# Reshaping an antibody against ThiS

A histidine, flanked by a proline and a serine, stands out in a loop of the thiamine biosynthesis protein ThiS from a Euryarchaeota archaeon. This loop and the hydrophobic side chains near it form the site for our binder, an antibody Fv. All structures and binding outcomes described here come from computation, not measurement.

Target sequence: MQVTLLSNGDEISVELDNGSTVRQVLDLAKIHPSTVIVSYEDTVLPHSTILNGDIKLDITIVSSGG

Starting antibody: VH: EVQLVQSGAEVKKPGSSVKVSCKASGGSFSRSIISWVRQAPGQGLEWMGVIIVILGKTNYAQKFQGRVTITADESTSTAYMELSSLRSEDTAVYYCARADVSDFVFHSWGQGTLVTVSS VL: NFMLTQPHSVSESPGKTVTISCTRSSGNIVGSPVQWYQQRPGSAPTTVIYENDKRASGVPDRFSGSIDSSSNSASLTISGLKTEDEADYYCQSLDIKNMHWVFGGGTKLTVL

Predicted starting complex, target first:
């Protein structure tokens, strides 16, 4: 499956097997999980969320809490 | 570890409101997801609602929509749950629980706050 | 808008193994991670299993979690039962679309 990460007009696309998690998408894109919130159509997703099929995800950058 | 300390027990009359506080220490409060869960005597856990602190985003169980308000004050690292139009069936222990925005898993629970609604 | 169904009670003798089931009513159990909480009488819940099969810090190895997609269920297994395991156990999953936390009805474990 192709997963596209959207942030402030930028795009990063990664290819993963169906059944991969949001966390695995972030790892492949080299994005530290502690720095982002991931959403799909205004729904915030846990990083453990399983993805099955092509999808576009929104990233909100957050400061790491310390 | 994040620790959660709740406000003390309250006795309320029907038709009034209660506001329970949940103060967090340790970790980053802004990254918190604070959920409120109640337990009536002899009953199971009942989810009421949640706040994602950094987004200011709330969501409520349908049963409580219109009666519950969940807020957070980042300056004091404290979340609040206010339940209005109290009835006798609202007598319960009210818990707060905290997760990080990355995993949504409640690893920390408050000690609970007994709210008794009686005439 | 799914429900999680647990047996009301289970009992087993010290040293034995018990399994507590958690069946999801609609949608796939694998669609969202399952947590398990333990609640002893008079105490707040504590997390024992998270993300289906991961033990929380300080939880003994005799606690394990699993998923069975064919029965659309999760299970908490406690081996080598001790009297201190006597508690209520709740499964929980997230309705991601609605951002609702869904709890099972709870299971009272009695260790006889």
């Amino acid at each position: 499956m192709q997963v596209t990460l959207l942030s402030n007009g930028d795009e990063i696309s990664v290819e993963l097997d169906n059944g991969s998690t949001v966390r695995q998408v972030l790892d492949l894109a080299k994005i530290h999980p502690s720095t982002v919130i991931v959403s799909y159509e205004d729904t915030v997703l846990p990083h453990s969320t399983i993805l099955n099929g092509d999808i576009k995800l929104d990233i909100t950058i957050v400061s790491s809490g310390g | 570890e994040v620790q959660l300390v709740q406000s003390g027990a309250e006795v309320k009359k029907p038709g009034s409101s209660v506001k329970v506080s949940c103060k967090a220490s340790g970790g980053s409060f802004s990254r918190s997801i604070i959920s409120w869960v109640r337990q009536a005597p002899g009953q199971g856990l009942e989810w009421m609602g949640v706040i994602i602190v950094i987004l200011g985003k709330t969501n409520y169980a349908q049963k409580f929509q219109g009666r519950v308000t969940i807020t957070a004050d980042e300056s004091t690292s404290t979340a609040y749950m206010e339940l209005s139009s109290l009835r006798s069936e609202d007598t319960a222990v009210y818990y707060c629980a905290r997760a990080d925005v990355s995993d949504f898993v409640f690893h920390s629970w408050g000690q609970g706050t007994l709210v008794t609604v009686s005439s | 808008n799914f429900m999680l169904t647990q047996p009301h009670s289970v009992s087993e003798s010290p040293g034995k193994t018990v399994t507590i089931s958690c069946t999801r009513s609609s949608g796939n159990i694998v669609g969202s991670p399952v947590q398990w909480y333990q609640q002893r009488p008079g105490s707040a819940p504590t997390t024992v299993i998270y993300e289906n099969d991961k033990r929380a810090s300080g939880v003994p190895d005799r606690f394990s979690g699993s998923i069975d997609s064919s029965s659309n269920s999760a299970s908490l297994t406690i081996s080598g039962l001790k009297t201190e395991d006597e508690a209520d156990y709740y499964c929980q999953s997230l309705d991601i679309k609605n951002m609702h936390w869904v709890f099972g009805g709870g299971t009272k474990l009695t260790v006889l």

Numbering runs sequentially along each chain. Antibody residues are marked heavy or light, and their binding loops are called CDRs.

At the start, heavy Ile52, Ile54, Leu55, Val101 and Phe104 cover a hydrophobic patch made of target Ile37, Val44, Leu45, Pro46 and Val62. Heavy Ser102 meets target His47, and light Glu51 pairs with target Arg23. This antibody is our first lead, and each design is built on the current lead.

## Heavy isoleucine 52 to valine and leucine 55 to valine

These two valines are predicted to make a poorer binder than the current lead. In CDR-H2, heavy Ile52 rests on target Val44 and heavy Leu55 on target Ile37. Shorter side chains may not reach those partners, although the variant yields no reliable structure to check.

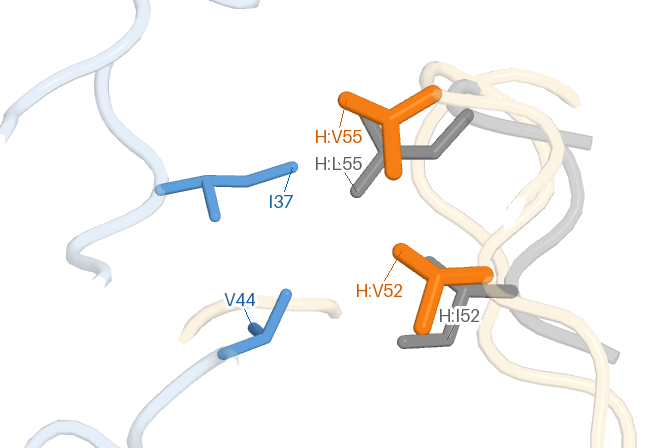
Heavy isoleucine 52 and leucine 55 to valine near target Ile37 and Val44, with old side chains gray, new ones orange and target residues blue. Each close-up shows one of several predicted models, with close polar atoms joined by dashes; a bond that most other predictions lack is treated as absent in the text.

## Light asparagine 28 to serine and alanine 56 to proline

For these replacements, predicted binding is steady. Neither position, in CDR-L1 and CDR-L2 respectively, holds a target contact before or after, which fits the outcome. The current lead stays.

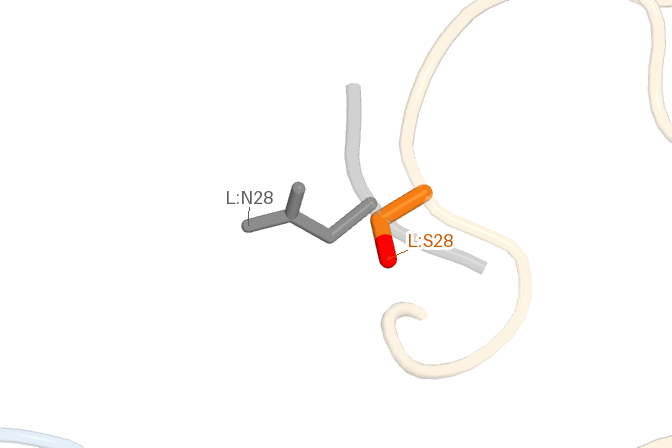
Light asparagine 28 to serine, with no target residue close enough to draw.

## Heavy isoleucine 52 to tyrosine and lysine 57 to arginine; light valine 30 to tryptophan

This variant's modelled affinity probably sinks below the current lead's. Heavy Tyr52 still lies against target Val44, heavy Arg57 keeps the hydrogen bond to the target Asp42 backbone, and light Trp30, like the valine, only grazes target Ile50. Heavy Ser102 even gains contact with target Ser34, so the contacts leave the decline unexplained.

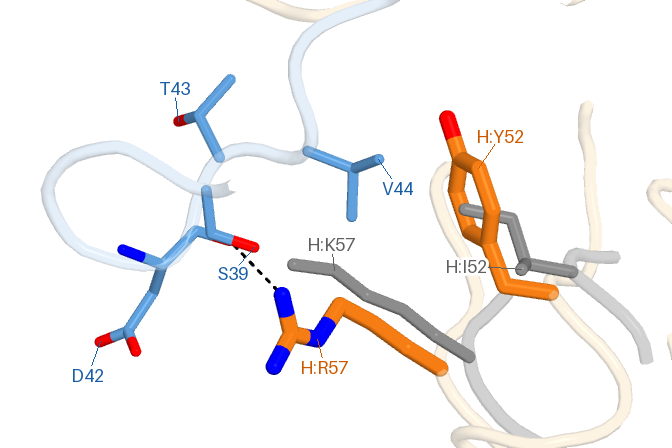
Heavy lysine 57 to arginine and isoleucine 52 to tyrosine, near target Asp42 and Val44.

## Heavy threonine 58 to leucine; light histidine 100 to arginine

For this variant, computed affinity improves, and it becomes the current lead. Neither the CDR-H2 position nor the CDR-L3 position steadily touches the target, before or after. The benefit may be indirect, perhaps through loop shape.

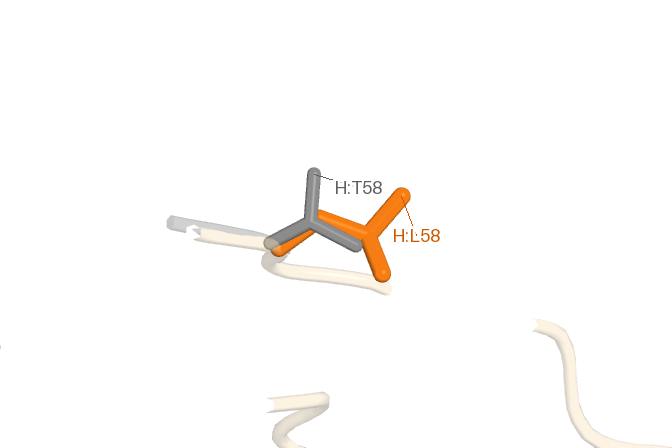
Heavy threonine 58 to leucine, with no target residue in range.

## Heavy arginine 31 to leucine and isoleucine 52 to asparagine

This pair is expected to give a far poorer binder than the current lead, and no dependable complex emerges. Heavy Arg31 in CDR-H1 hydrogen bonds to the target Ser34 backbone, which a leucine side chain cannot do. Asparagine, meanwhile, is a polar partner for hydrophobic target Val44. Either replacement could be responsible.

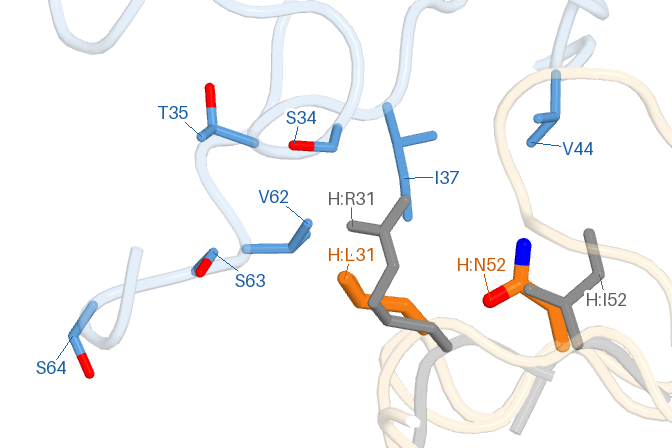
Heavy arginine 31 to leucine and isoleucine 52 to asparagine, near target Ser34 and Val44.

## Heavy serine 28 to aspartate and phenylalanine 104 to leucine

For these replacements, predicted binding is far lower, with the antibody's placement uncertain. Heavy Phe104 in CDR-H3 spreads across target Val44, Leu45 and Pro46, a surface leucine may be too small to cover. Heavy Ser28 only brushes target Gly65 and Gly66, but a new charge there could also matter.

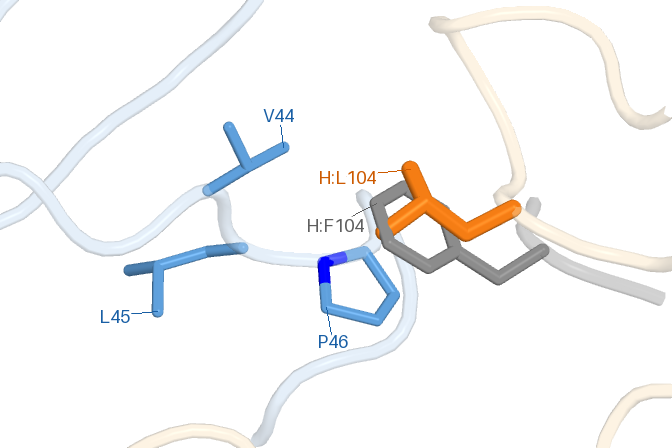
Heavy phenylalanine 104 to leucine, beside target Val44, Leu45 and Pro46.

## Heavy serine 30 to alanine, isoleucine 54 to valine and valine 101 to tryptophan

This variant's computed affinity probably falls below the current lead's. Heavy Trp101 in CDR-H3 keeps valine's contact with target Ile37, reaches target Val62 and hydrogen bonds to the target Val36 backbone. Heavy Ser102 adds a backbone hydrogen bond to target Arg23, heavy Val54 still meets target Val62, and heavy position 30 stays out of contact. More contacts need not help: the large ring may be costly to accommodate.

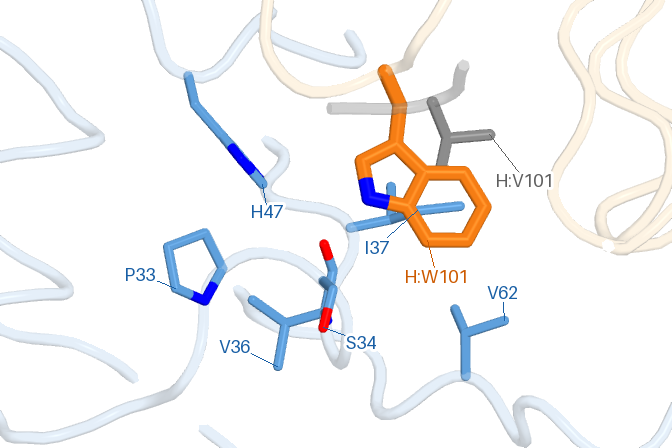
Heavy valine 101 to tryptophan, among target Val36, Ile37 and Val62.

## Heavy leucine 55 to tyrosine; light glutamate 51 to aspartate

For this variant, predicted affinity declines sharply, and no trustworthy structure results. Tyrosine may crowd target Ile37 where leucine fits. Light Glu51 in CDR-L2 forms a salt bridge with target Arg23 and leans on target Ser48; aspartate keeps the charge but, being one carbon shorter, may lack the reach.

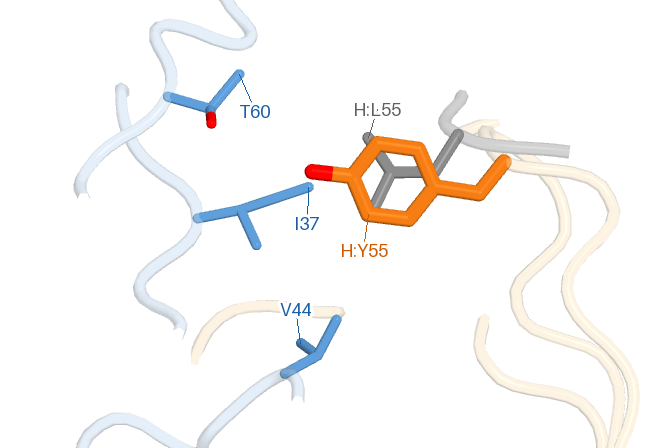
Heavy leucine 55 to tyrosine, near target Ile37, Val44 and Thr60.

## Heavy isoleucine 54 to valine, leucine 55 to tyrosine and serine 102 to aspartate

Together these are predicted to make a far poorer binder than the current lead. The original residues touch target Val62, Ile37 and His47 respectively, while the new ones cannot be placed reliably. Heavy Tyr55 is again a suspect, as is a charge on heavy position 102, whose backbone hydrogen bonds to that of target His47.

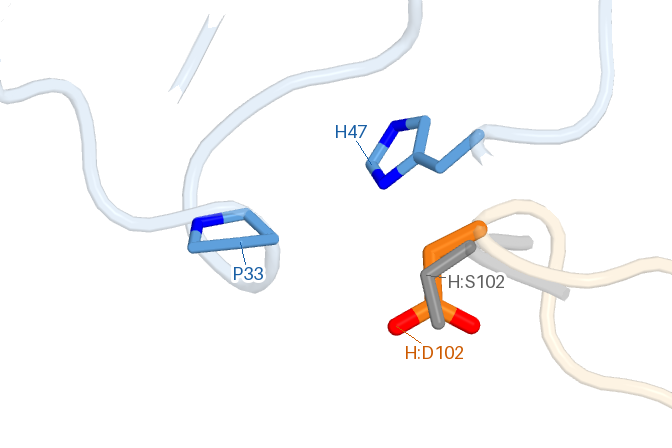
Heavy serine 102 to aspartate, beside target Pro33 and His47.

## Heavy serine 30 to alanine, leucine 55 to aspartate and serine 102 to glutamate

For this trio, modelled binding is much lower. Heavy Glu102 retains the backbone bond with target His47 and also touches target Pro33, while heavy position 30 remains uninvolved. However, heavy Asp55 loses leucine's hold on target Ile37, and heavy Lys57 loses a contact with target Val44. Trading hydrophobic packing for a charge is a plausible cause.

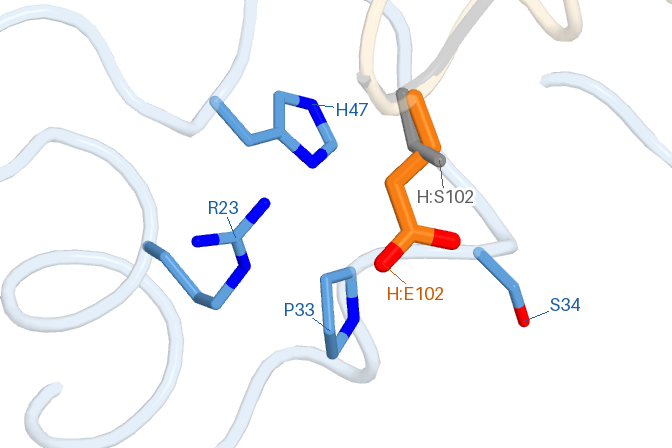
Heavy serine 102 to glutamate, near target Arg23, Pro33 and His47.

## Heavy valine 101 to tyrosine; light glutamate 51 to aspartate

This variant's predicted affinity probably sinks far below the current lead's, and its binding arrangement is unresolved. A ring replaces the compact valine against target Ile37, and the acid facing target Arg23 is shortened. Both echo earlier setbacks, but their effects cannot be separated.

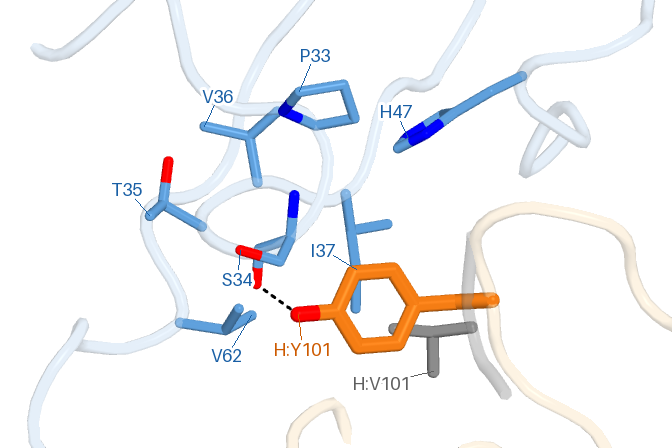
Heavy valine 101 to tyrosine, near target Ile37, His47 and Val62.

## Light valine 30 to arginine and proline 33 to serine

For this CDR-L1 variant, computed affinity improves, and both replacements carry forward. Old and new side chains alike only skim target Ile50 and Ser48 respectively. Elsewhere, heavy Arg31 gains a hydrogen bond to the target Ser63 backbone, suggesting that the antibody may settle a little differently.

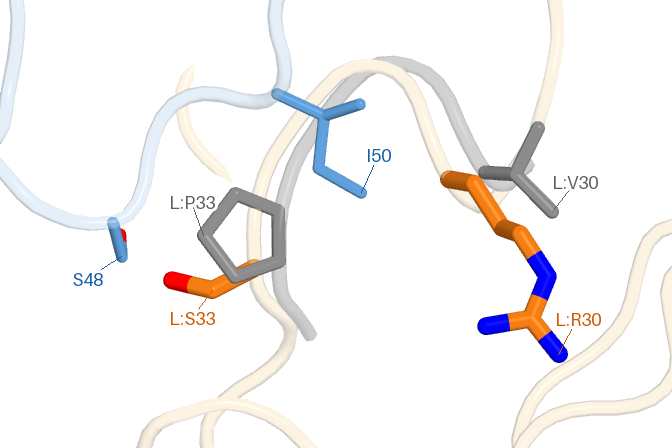
Light proline 33 to serine and valine 30 to arginine, near target Ser48 and Ile50.

## Heavy valine 101 to leucine; light serine 33 to asparagine

This pair is expected to give a much poorer binder than the current lead. Heavy Leu101 still meets target Ile37, and light Asn33 turns a glancing contact with target Ser48 into a hydrogen bond. These contacts do not explain the drop, though every enlargement of heavy Val101 so far accompanies a loss.

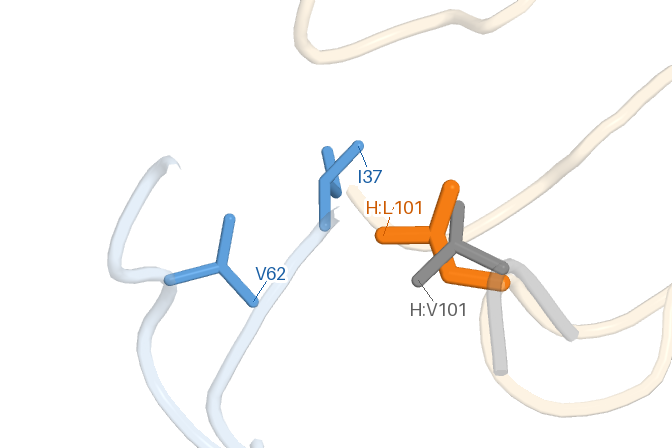
Heavy valine 101 to leucine, beside target Ile37 and Val62.

## Heavy serine 30 to arginine; light tryptophan 101 to tyrosine

For these replacements, predicted binding is higher, and this design becomes the current lead. The positions, in CDR-H1 and CDR-L3, have no lasting target contact in either form, and heavy Lys57 loses contact with target Val44. The reason for the gain is not visible in the contacts.

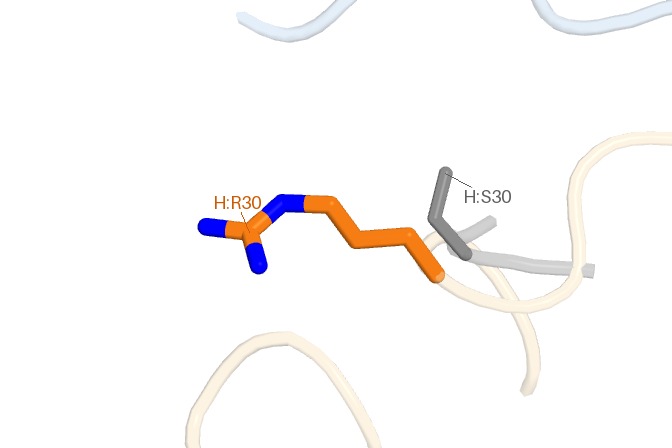
Heavy serine 30 to arginine, with no target residue near enough to show.

## Heavy isoleucine 34 to phenylalanine; light aspartate 53 to asparagine and methionine 99 to leucine

This variant's modelled affinity probably rises above the current lead's, and all three replacements are kept. None of the positions, in CDR-H1, CDR-L2 and CDR-L3, steadily touches the target before or after; light Met99 has already lost its initial contact with target Thr43. Heavy Lys57 drops its hydrogen bond to target Asp42, so the gain may arise within the antibody.

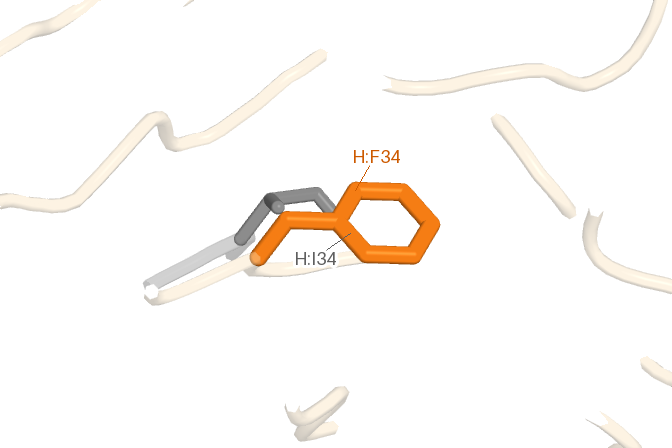
Heavy isoleucine 34 to phenylalanine, with no target residue in range.

## Heavy isoleucine 54 to threonine and histidine 107 to phenylalanine

For this variant, predicted affinity improves, making it the current lead. Heavy Thr54, branched like isoleucine, preserves the contact with target Val62, while heavy position 107 in CDR-H3 remains off the target. Heavy Ser28 now rests on target Ser64 and hydrogen bonds to its backbone, and heavy Arg31 gains a bond to the target Pro33 backbone. A better seated CDR-H1 may explain the gain.

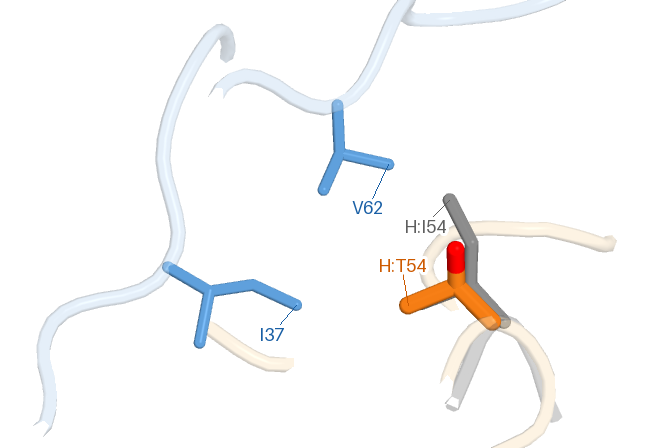
Heavy isoleucine 54 to threonine, beside target Ile37 and Val62.

## Heavy phenylalanine 104 to tyrosine; light isoleucine 96 to aspartate

These replacements are predicted to make a far poorer binder than the current lead. Heavy Tyr104 still covers target Val44 and Pro46, but light position 96 in CDR-L3 trades target Pro46 for Thr43. Although heavy Thr54 picks up target Ile37, the newly gained CDR-H1 contacts vanish. Extra polarity beside the hydrophobic patch may shift the whole interface.

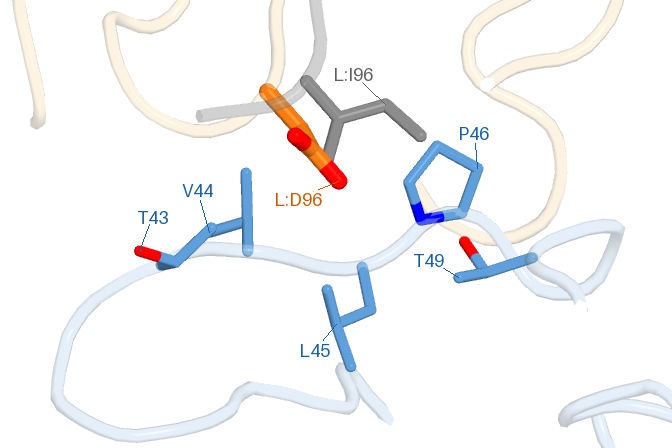
Light isoleucine 96 to aspartate, near target Thr43, Pro46 and Thr49.

## Heavy isoleucine 52 to valine and phenylalanine 104 to proline

For this pair, computed binding is far lower, and no convincing complex forms. Both original residues press on target Val44, with heavy Phe104 also covering target Pro46. Shrinking both probably uncovers this surface, and proline may also distort CDR-H3.

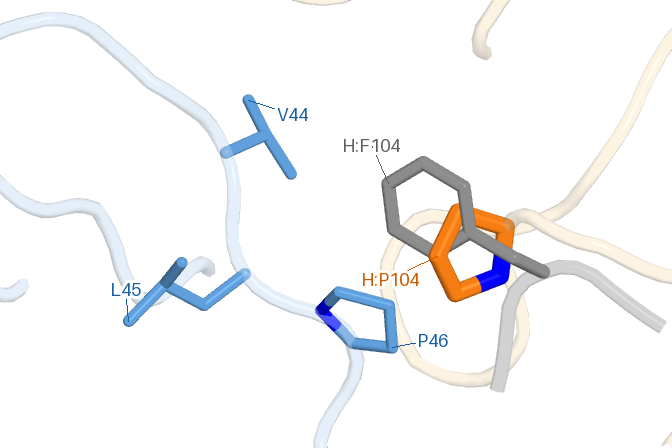
Heavy phenylalanine 104 to proline, beside target Val44, Leu45 and Pro46.

## The resulting antibody

The best design overall is the one that adds heavy Thr54 and Phe107, and it is predicted to bind far better than the start. It also carries heavy Arg30, Phe34 and Leu58, and light Arg30, Ser33, Asn53, Leu99, Arg100 and Tyr101.

Final sequence: VH: EVQLVQSGAEVKKPGSSVKVSCKASGGSFRRSIFSWVRQAPGQGLEWMGVIIVTLGKLNYAQKFQGRVTITADESTSTAYMELSSLRSEDTAVYYCARADVSDFVFFSWGQGTLVTVSS VL: NFMLTQPHSVSESPGKTVTISCTRSSGNIRGSSVQWYQQRPGSAPTTVIYENNKRASGVPDRFSGSIDSSSNSASLTISGLKTEDEADYYCQSLDIKNLRYVFGGGTKLTVL

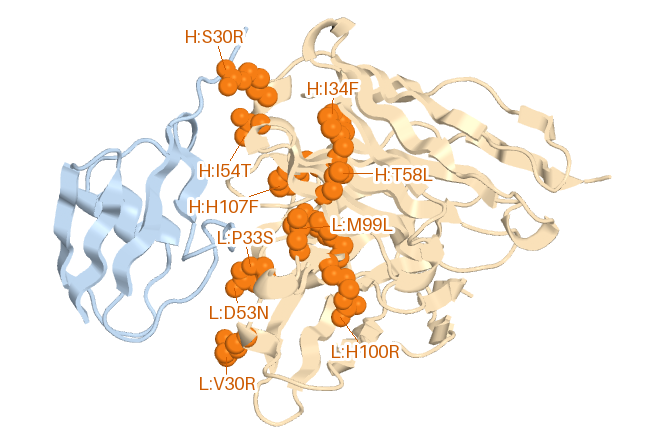
The final complex, with the target pale blue, the antibody pale orange and side chains that differ from the start as orange spheres.

## What ThiS wants from a binder

The predictions favor a closely fitted hydrophobic center: heavy Ile52 on target Val44, heavy Leu55 and a compact Val101 on target Ile37, heavy Phe104 across target Val44 and Pro46, and light Leu94 and Ile96 on target Pro46. Heavy position 54 accepts threonine against target Val62.

Around that center, they favor a small heavy Ser102 pairing with the target His47 backbone, and heavy Ser28, Arg31 and Lys57 hydrogen bonding to the target backbone, with the bond to target Asp42 present again in the final model. Target Arg23 appears best served by a full-length glutamate at light position 51.

They disfavor designs that shrink heavy Ile52 or Phe104, enlarge heavy Leu55 or Val101, or bring acidic side chains into the center. Because replacements come in groups, these individual preferences remain inferences. The predicted gains come mostly from loop positions with little direct target contact, while the center stays largely intact.